The starting design is a 69-residue minibinder, with a helix and strands among its structural elements, and the model finds no confident way to seat it on its target, an Agenet domain-containing protein from Salicaceae. Every structure and outcome here is a computer prediction, not a measurement.

Target sequence: MEFHKGEKVEVCSKQQGFLGSYYAATVVKKLDTDSYAVQYENLVEEEDMSKLLIERVSADEVRPVPPRIKFGSGFSMFDKVDVFDNDGWWVGKVTGRRGSLYFVYFDTTGEEIAYHVSKLRIHLDWVNDSWVSSKRMVS

Starting binder: PRRPSSSEVRVVFRLLREFRRRAPGAEVDVRADGDDLVFTFDDDDSRELFRELVDELGLRDEEIVLRRR

Each step makes replacements in the template, meaning the best binder so far.

Step 1. What does R17W do in the binder's helix, where the arginine has no reliable contacts?

Result: Predicted binding is essentially unchanged, and the template stays. The large aromatic side chain does not settle the pose.

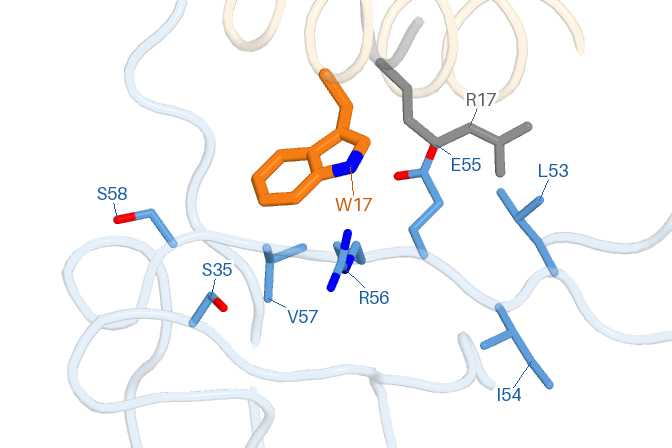
R17W near target I54, E55 and R56, with the old side chain gray, the new one orange and target residues blue. Dashes in these pictures mark polar contacts in a single prediction; a bond that most other predictions lack is treated as absent in the text.

Step 2. Helix residue F13 also has no established partner. What follows from F13Y?

Result: The model finds binding about as likely as before, so F13 stays. An added hydroxyl leaves the pose uncertain.

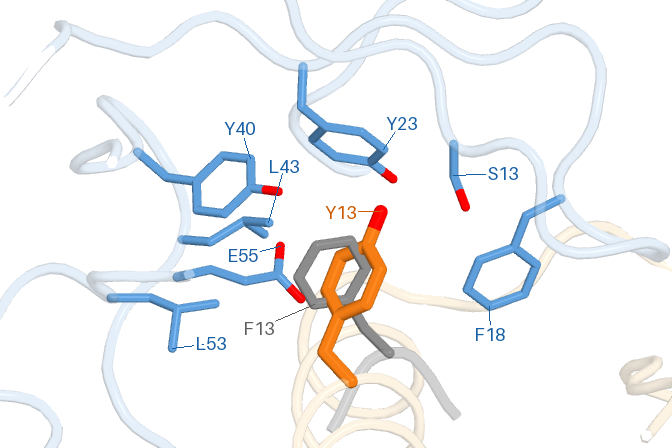
F13Y with target Y40, L43, L53 and E55.

Step 3. How does the binder fare with P1I in a loop and R10E in the helix, neither site having dependable contacts?

Result: It is a poorer predicted binder and is dropped. R10E reverses a charge, but with no credible pose neither replacement can be singled out.

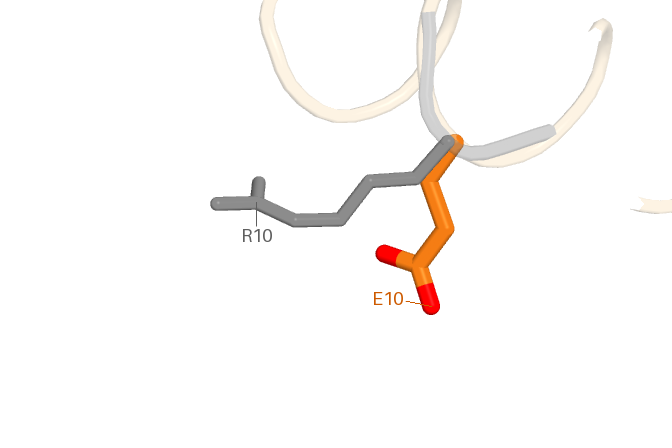
R10E, with the old binder laid onto the new pose and no target residue near enough to draw.

Step 4. What happens when E8L and V12I add hydrophobic bulk at helix positions without known partners?

Result: The pair is predicted to diminish binding and is discarded. The pose stays unresolved, offering no explanation.

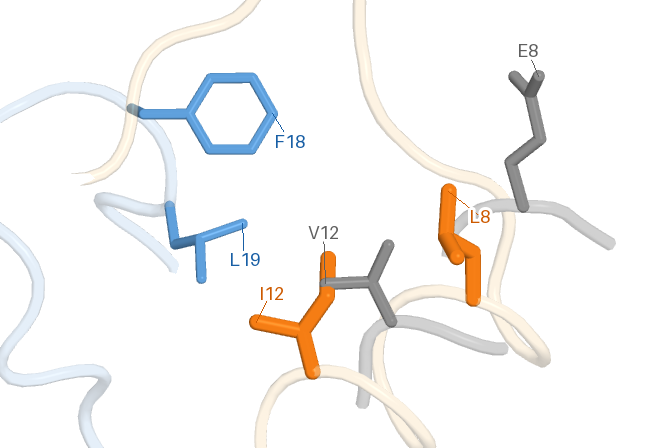
V12I and E8L with target F18 and L19.

Step 5. Binder loop residues R3 and V28 and strand residue L37 have no reliable contacts. What comes of R3M, V28L and L37A?

Result: Binding is less likely, by the model, and none is kept. Without a settled interface, the cause is unclear.

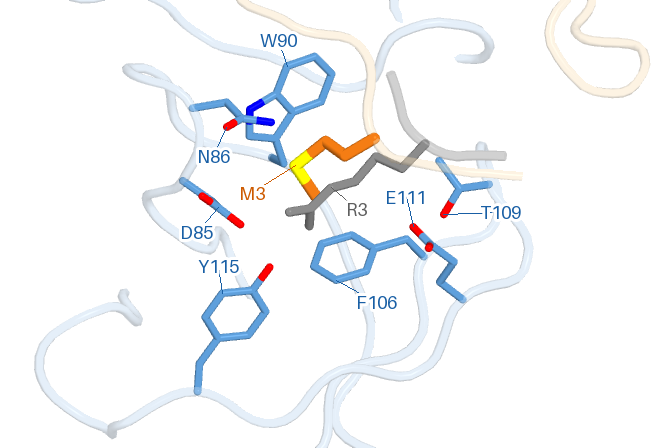
R3M with target D85, W90, F106 and Y115.

Step 6. What about L37F alone, at that same strand position?

Result: It is predicted to weaken binding, so leucine stays. There is still no trustworthy pose to show why.

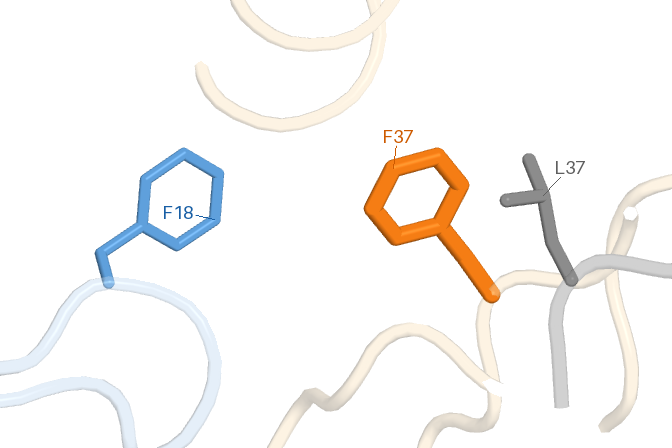
L37F with target F18.

Step 7. What does F13K do, exchanging the helix's ring, still without a known partner, for a flexible, positive side chain?

Result: The design is a far better predicted binder and becomes the template. A confident pose emerges, with K13 forming a salt bridge to target E55, hydrogen bonding to Y40 and packing against Y40, L43, L53 and E55. Lysine probably fits because its carbon chain can lie on a hydrophobic surface while its tip meets an acid. Neither phenylalanine nor tyrosine supplies that charge.

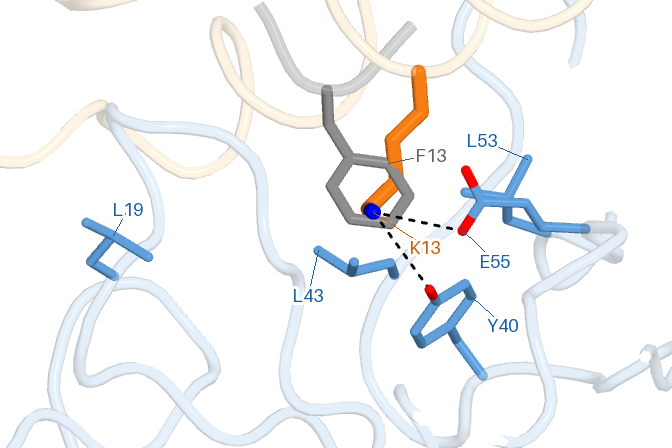
F13K with target Y40, L43, L53 and E55.

Step 8. In the helix, V11 rests on target E46 and L16 on target Q15. How do V11I and L16I fare?

Result: Together they are predicted to boost binding greatly, and both are kept. I11 still rests on E46, while I16 only grazes Q15. Binder R31 now meets target Q16, but R3 loses a salt bridge to target E111 and V30 a backbone hydrogen bond to Q15. These shifts do not explain so large a gain or assign it to either replacement.

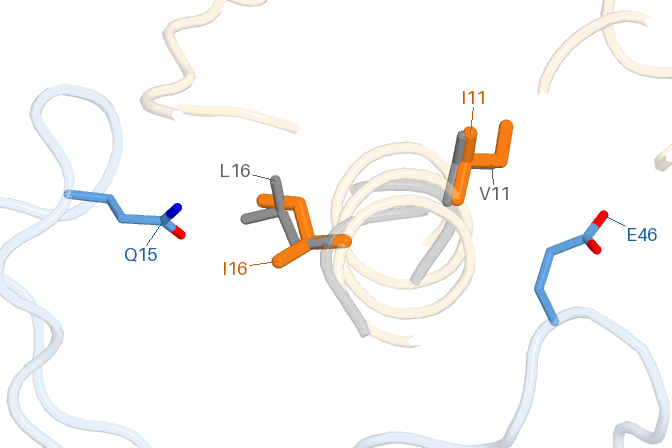
V11I and L16I with target Q15 and E46.

Step 9. Binder I16 grazes target Q15, and the backbone of loop residue V28 hydrogen bonds to it. What follows from I16F and V28P?

Result: The model finds this variant less likely to bind, and it is dropped. F16 packs on Q15 and P28 keeps the bond. However, binder K13 loses its packing on target E55, and D29 and R31 lose contacts with target Q16, which may outweigh the added packing.

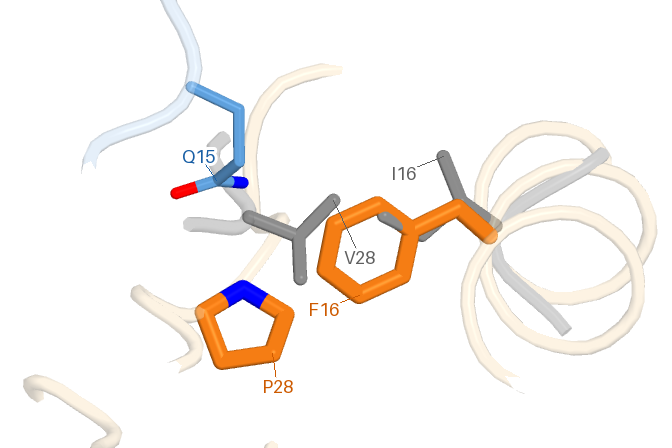
V28P and I16F with target Q15.

Step 10. R31, in the binder's first strand, lies against target Q16. What does R31Y do?

Result: It is predicted to strengthen binding and joins the template. Y31 packs on the same glutamine. A rigid ring may offer a steadier surface than arginine, though the contacts alone do not show this.

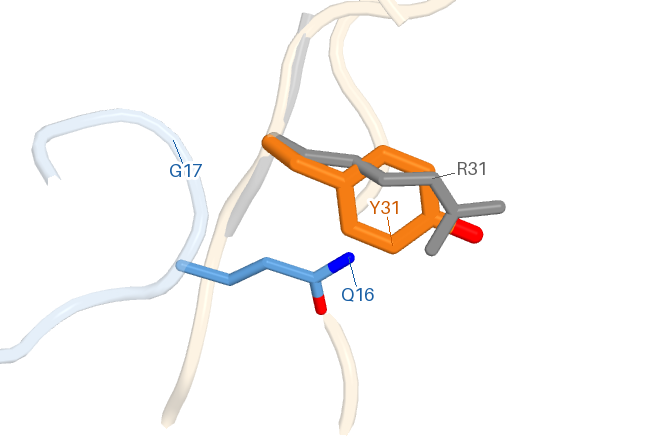
R31Y with target Q16 and G17.

Step 11. Binder loop residue S5 just brushes target N86. What is the effect of S5N?

Result: Predicted binding hardly moves, and serine stays. Asparagine touches N86 just as lightly, suggesting a peripheral position.

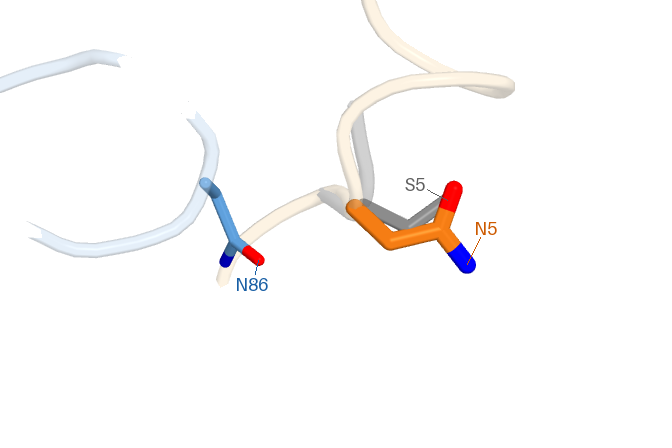
S5N with target N86.

Step 12. Helix residue V9 nestles against target F18 and L43. What happens with V9Y?

Result: The variant is a much poorer predicted binder and is discarded. Y9 keeps those contacts, reaches target Y23 and hydrogen bonds to Y40. Meanwhile binder K13 loses its own bond to Y40, and R14 its salt bridge to target E46. The large ring probably intrudes on the lysine's site.

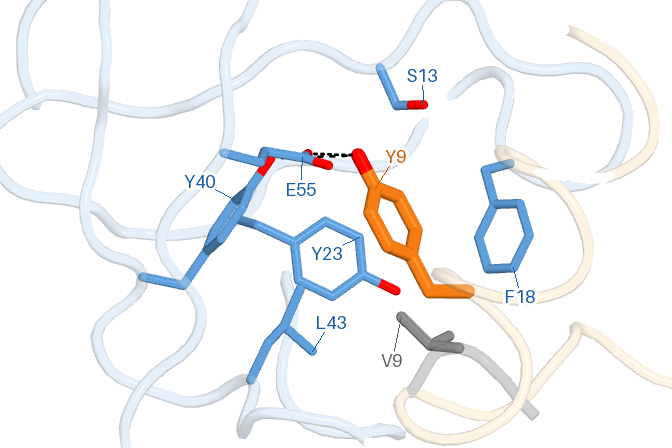
V9Y with target F18, Y23, Y40 and L43.

Step 13. Helix residue R10 packs on target V44 and E46, and strand residue Y31 on target Q16. What do R10Y and Y31F do?

Result: Binding is far less likely, by the model, so neither is kept. Y10 adds packing and a hydrogen bond with target E45, and F31 stays on Q16. Yet binder I11 and R14 slip off E46, and S6 loses its bond to the backbone of target N86. Removing a positive charge beside acids may hurt, but so may losing the hydroxyl at 31.

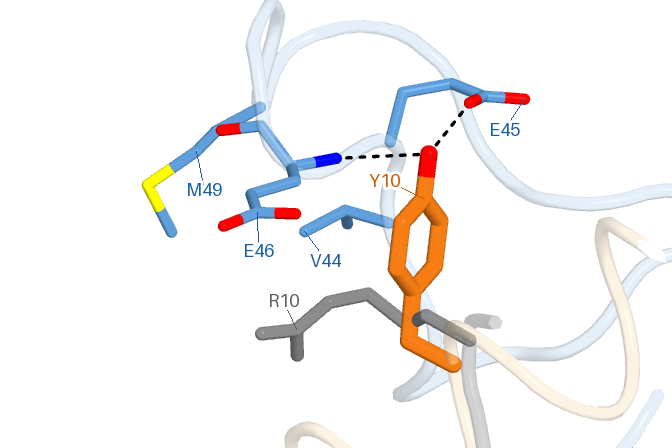
R10Y with target V44, E45 and E46.

Step 14. In the helix, S6 hydrogen bonds to target D87 and the backbone of N86, I11 rests on E46, and I16 grazes Q15. What comes of S6P, I11N and I16K?

Result: They are predicted to weaken binding sharply and are dropped. The confident pose disappears. Proline removes a hydrogen-bonding hydroxyl and the other replacements remove hydrophobic side chains, so any could contribute.

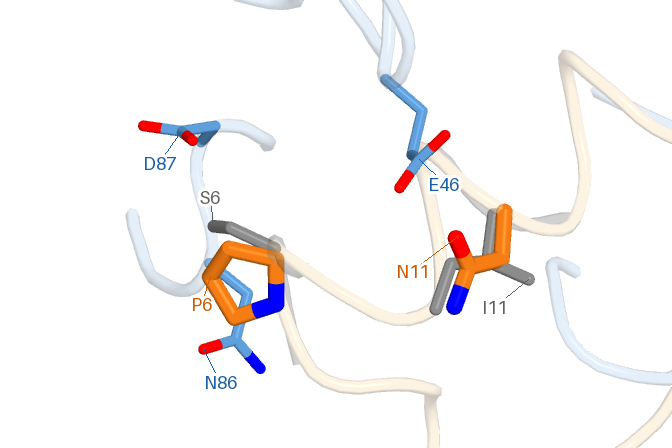
S6P and I11N, with the variant laid onto the earlier design's pose beside target E46, N86 and D87.

Step 15. With binder S6 bonded to target N86 and D87, and Y31 against Q16, how do S6D and Y31S fare?

Result: This is a far poorer predicted binder, with no reliable pose, and the template stands. Aspartate might be repelled by D87, while serine at 31 gives up the ring's packing surface. Their effects cannot be separated.

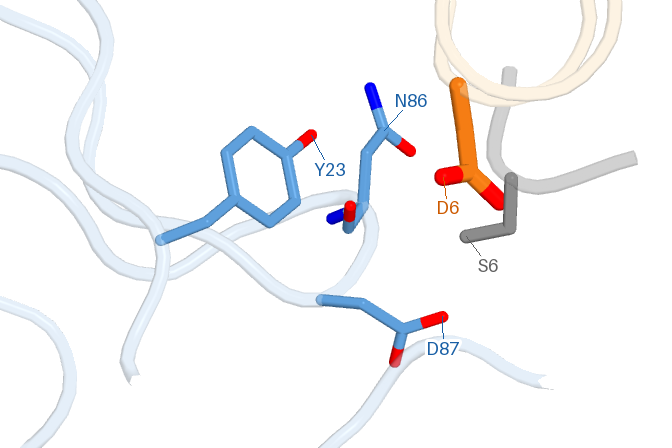
S6D with target Y23, N86 and D87.

Step 16. In the helix, V9 contacts target F18 and L43, and V12 contacts F18, while loop residue L59 skims target E46. What do V9T, V12I and L59Y do?

Result: The design is more likely to bind, by the model, and becomes the template. T9 and I12 preserve the packing, and Y59 hydrogen bonds to E46. Binder R10 gains a salt bridge to E46 as R14 loses one, K13 gains packing on target Y40 and L43, and V28 loses its bond to Q15. Threonine's valine-like size and tyrosine's hydroxyl plausibly suit their sites, but the credit belongs to the set.

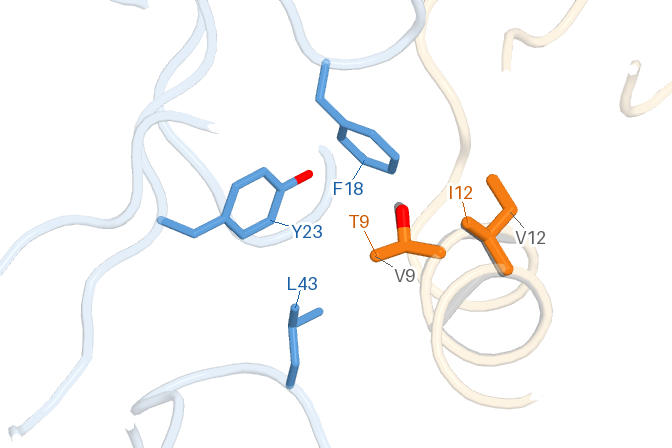
V9T and V12I with target F18, Y23 and L43.

Step 17. Binder loop residue R2 skims target T109, helix residue I16 grazes Q15, and strand residue V30 packs on Q15 and pairs backbones with G17. What follows from R2E, I16V and V30I?

Result: They are predicted to diminish binding greatly and are not kept. E2 brushes target T109 and E111, while V16 and I30 retain the old contacts. Despite new salt bridges elsewhere, binder I11 leaves target E46, K13 loses packing on Y40, and D29 loses its bond to Q16. A negative charge near E111 could be unfavorable, but no replacement is isolated.

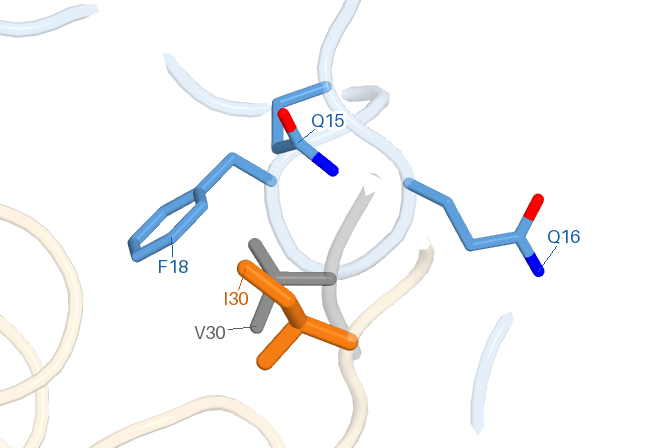
V30I with target Q15, Q16 and F18.

Step 18. Helix residue R10 packs on target V44 and E46 and forms a salt bridge with E46. What does R10P do?

Result: The model finds binding much less likely, so arginine stays. P10 packs only on target L53. Binder K13 loses packing on target L43 and L53, and R14 on E46. Proline removes the charge and probably distorts the helix, unsettling its neighbors.

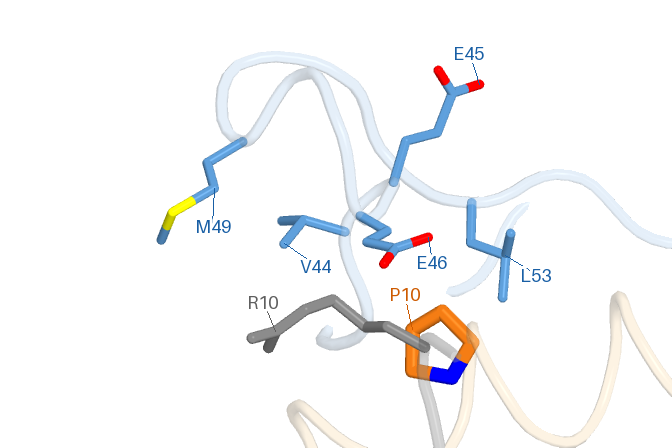
R10P with target V44, E46 and L53.

The best design comes from step 16 and carries V9T, V11I, V12I, F13K, L16I, R31Y and L59Y. It has a confident interface and is a far better predicted binder than the start.

Final binder: PRRPSSSETRIIKRLIREFRRRAPGAEVDVYADGDDLVFTFDDDDSRELFRELVDELGYRDEEIVLRRR

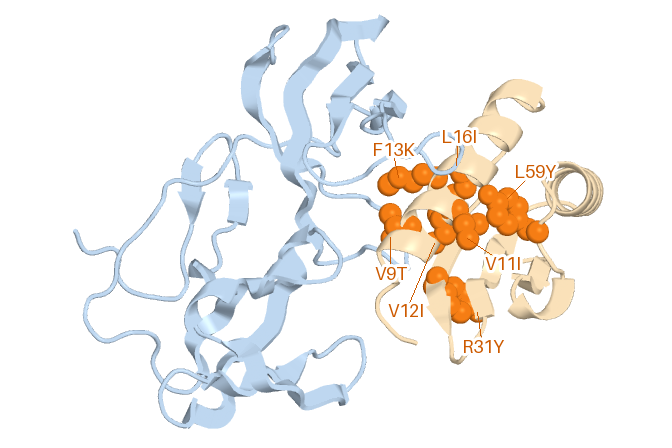
The final complex, with the target pale blue, the binder pale orange and side chains that differ from the start as orange spheres.

The predictions favor a helix anchored by lysine at binder position 13, lying across target Y40, L43 and L53 and pairing with E55. Target E46 and E47 suit arginines at binder positions 10, 14 and 17, with I11 and Y59 also meeting E46. Target F18 takes a compact valine or threonine at 9 and an aliphatic side chain at 12.

On one flank, binder R3 pairs with target D85 and contacts W90, F106 and Y115, P4 rests on F18 and W90, and the small hydroxyl side chain of S6 bonds to N86 and D87. On the other, binder residues 29 to 31 run along target Q15 to G17, with tyrosine favored at 31.

The predictions disfavor aromatic residues at 13, a bulky ring at 9 and proline at 10. Every variant that replaced S6 or R10 fared worse, though most carried other replacements too. Extra contacts are no guarantee of better predicted binding, especially when they come at the expense of those made by K13 or around target E46.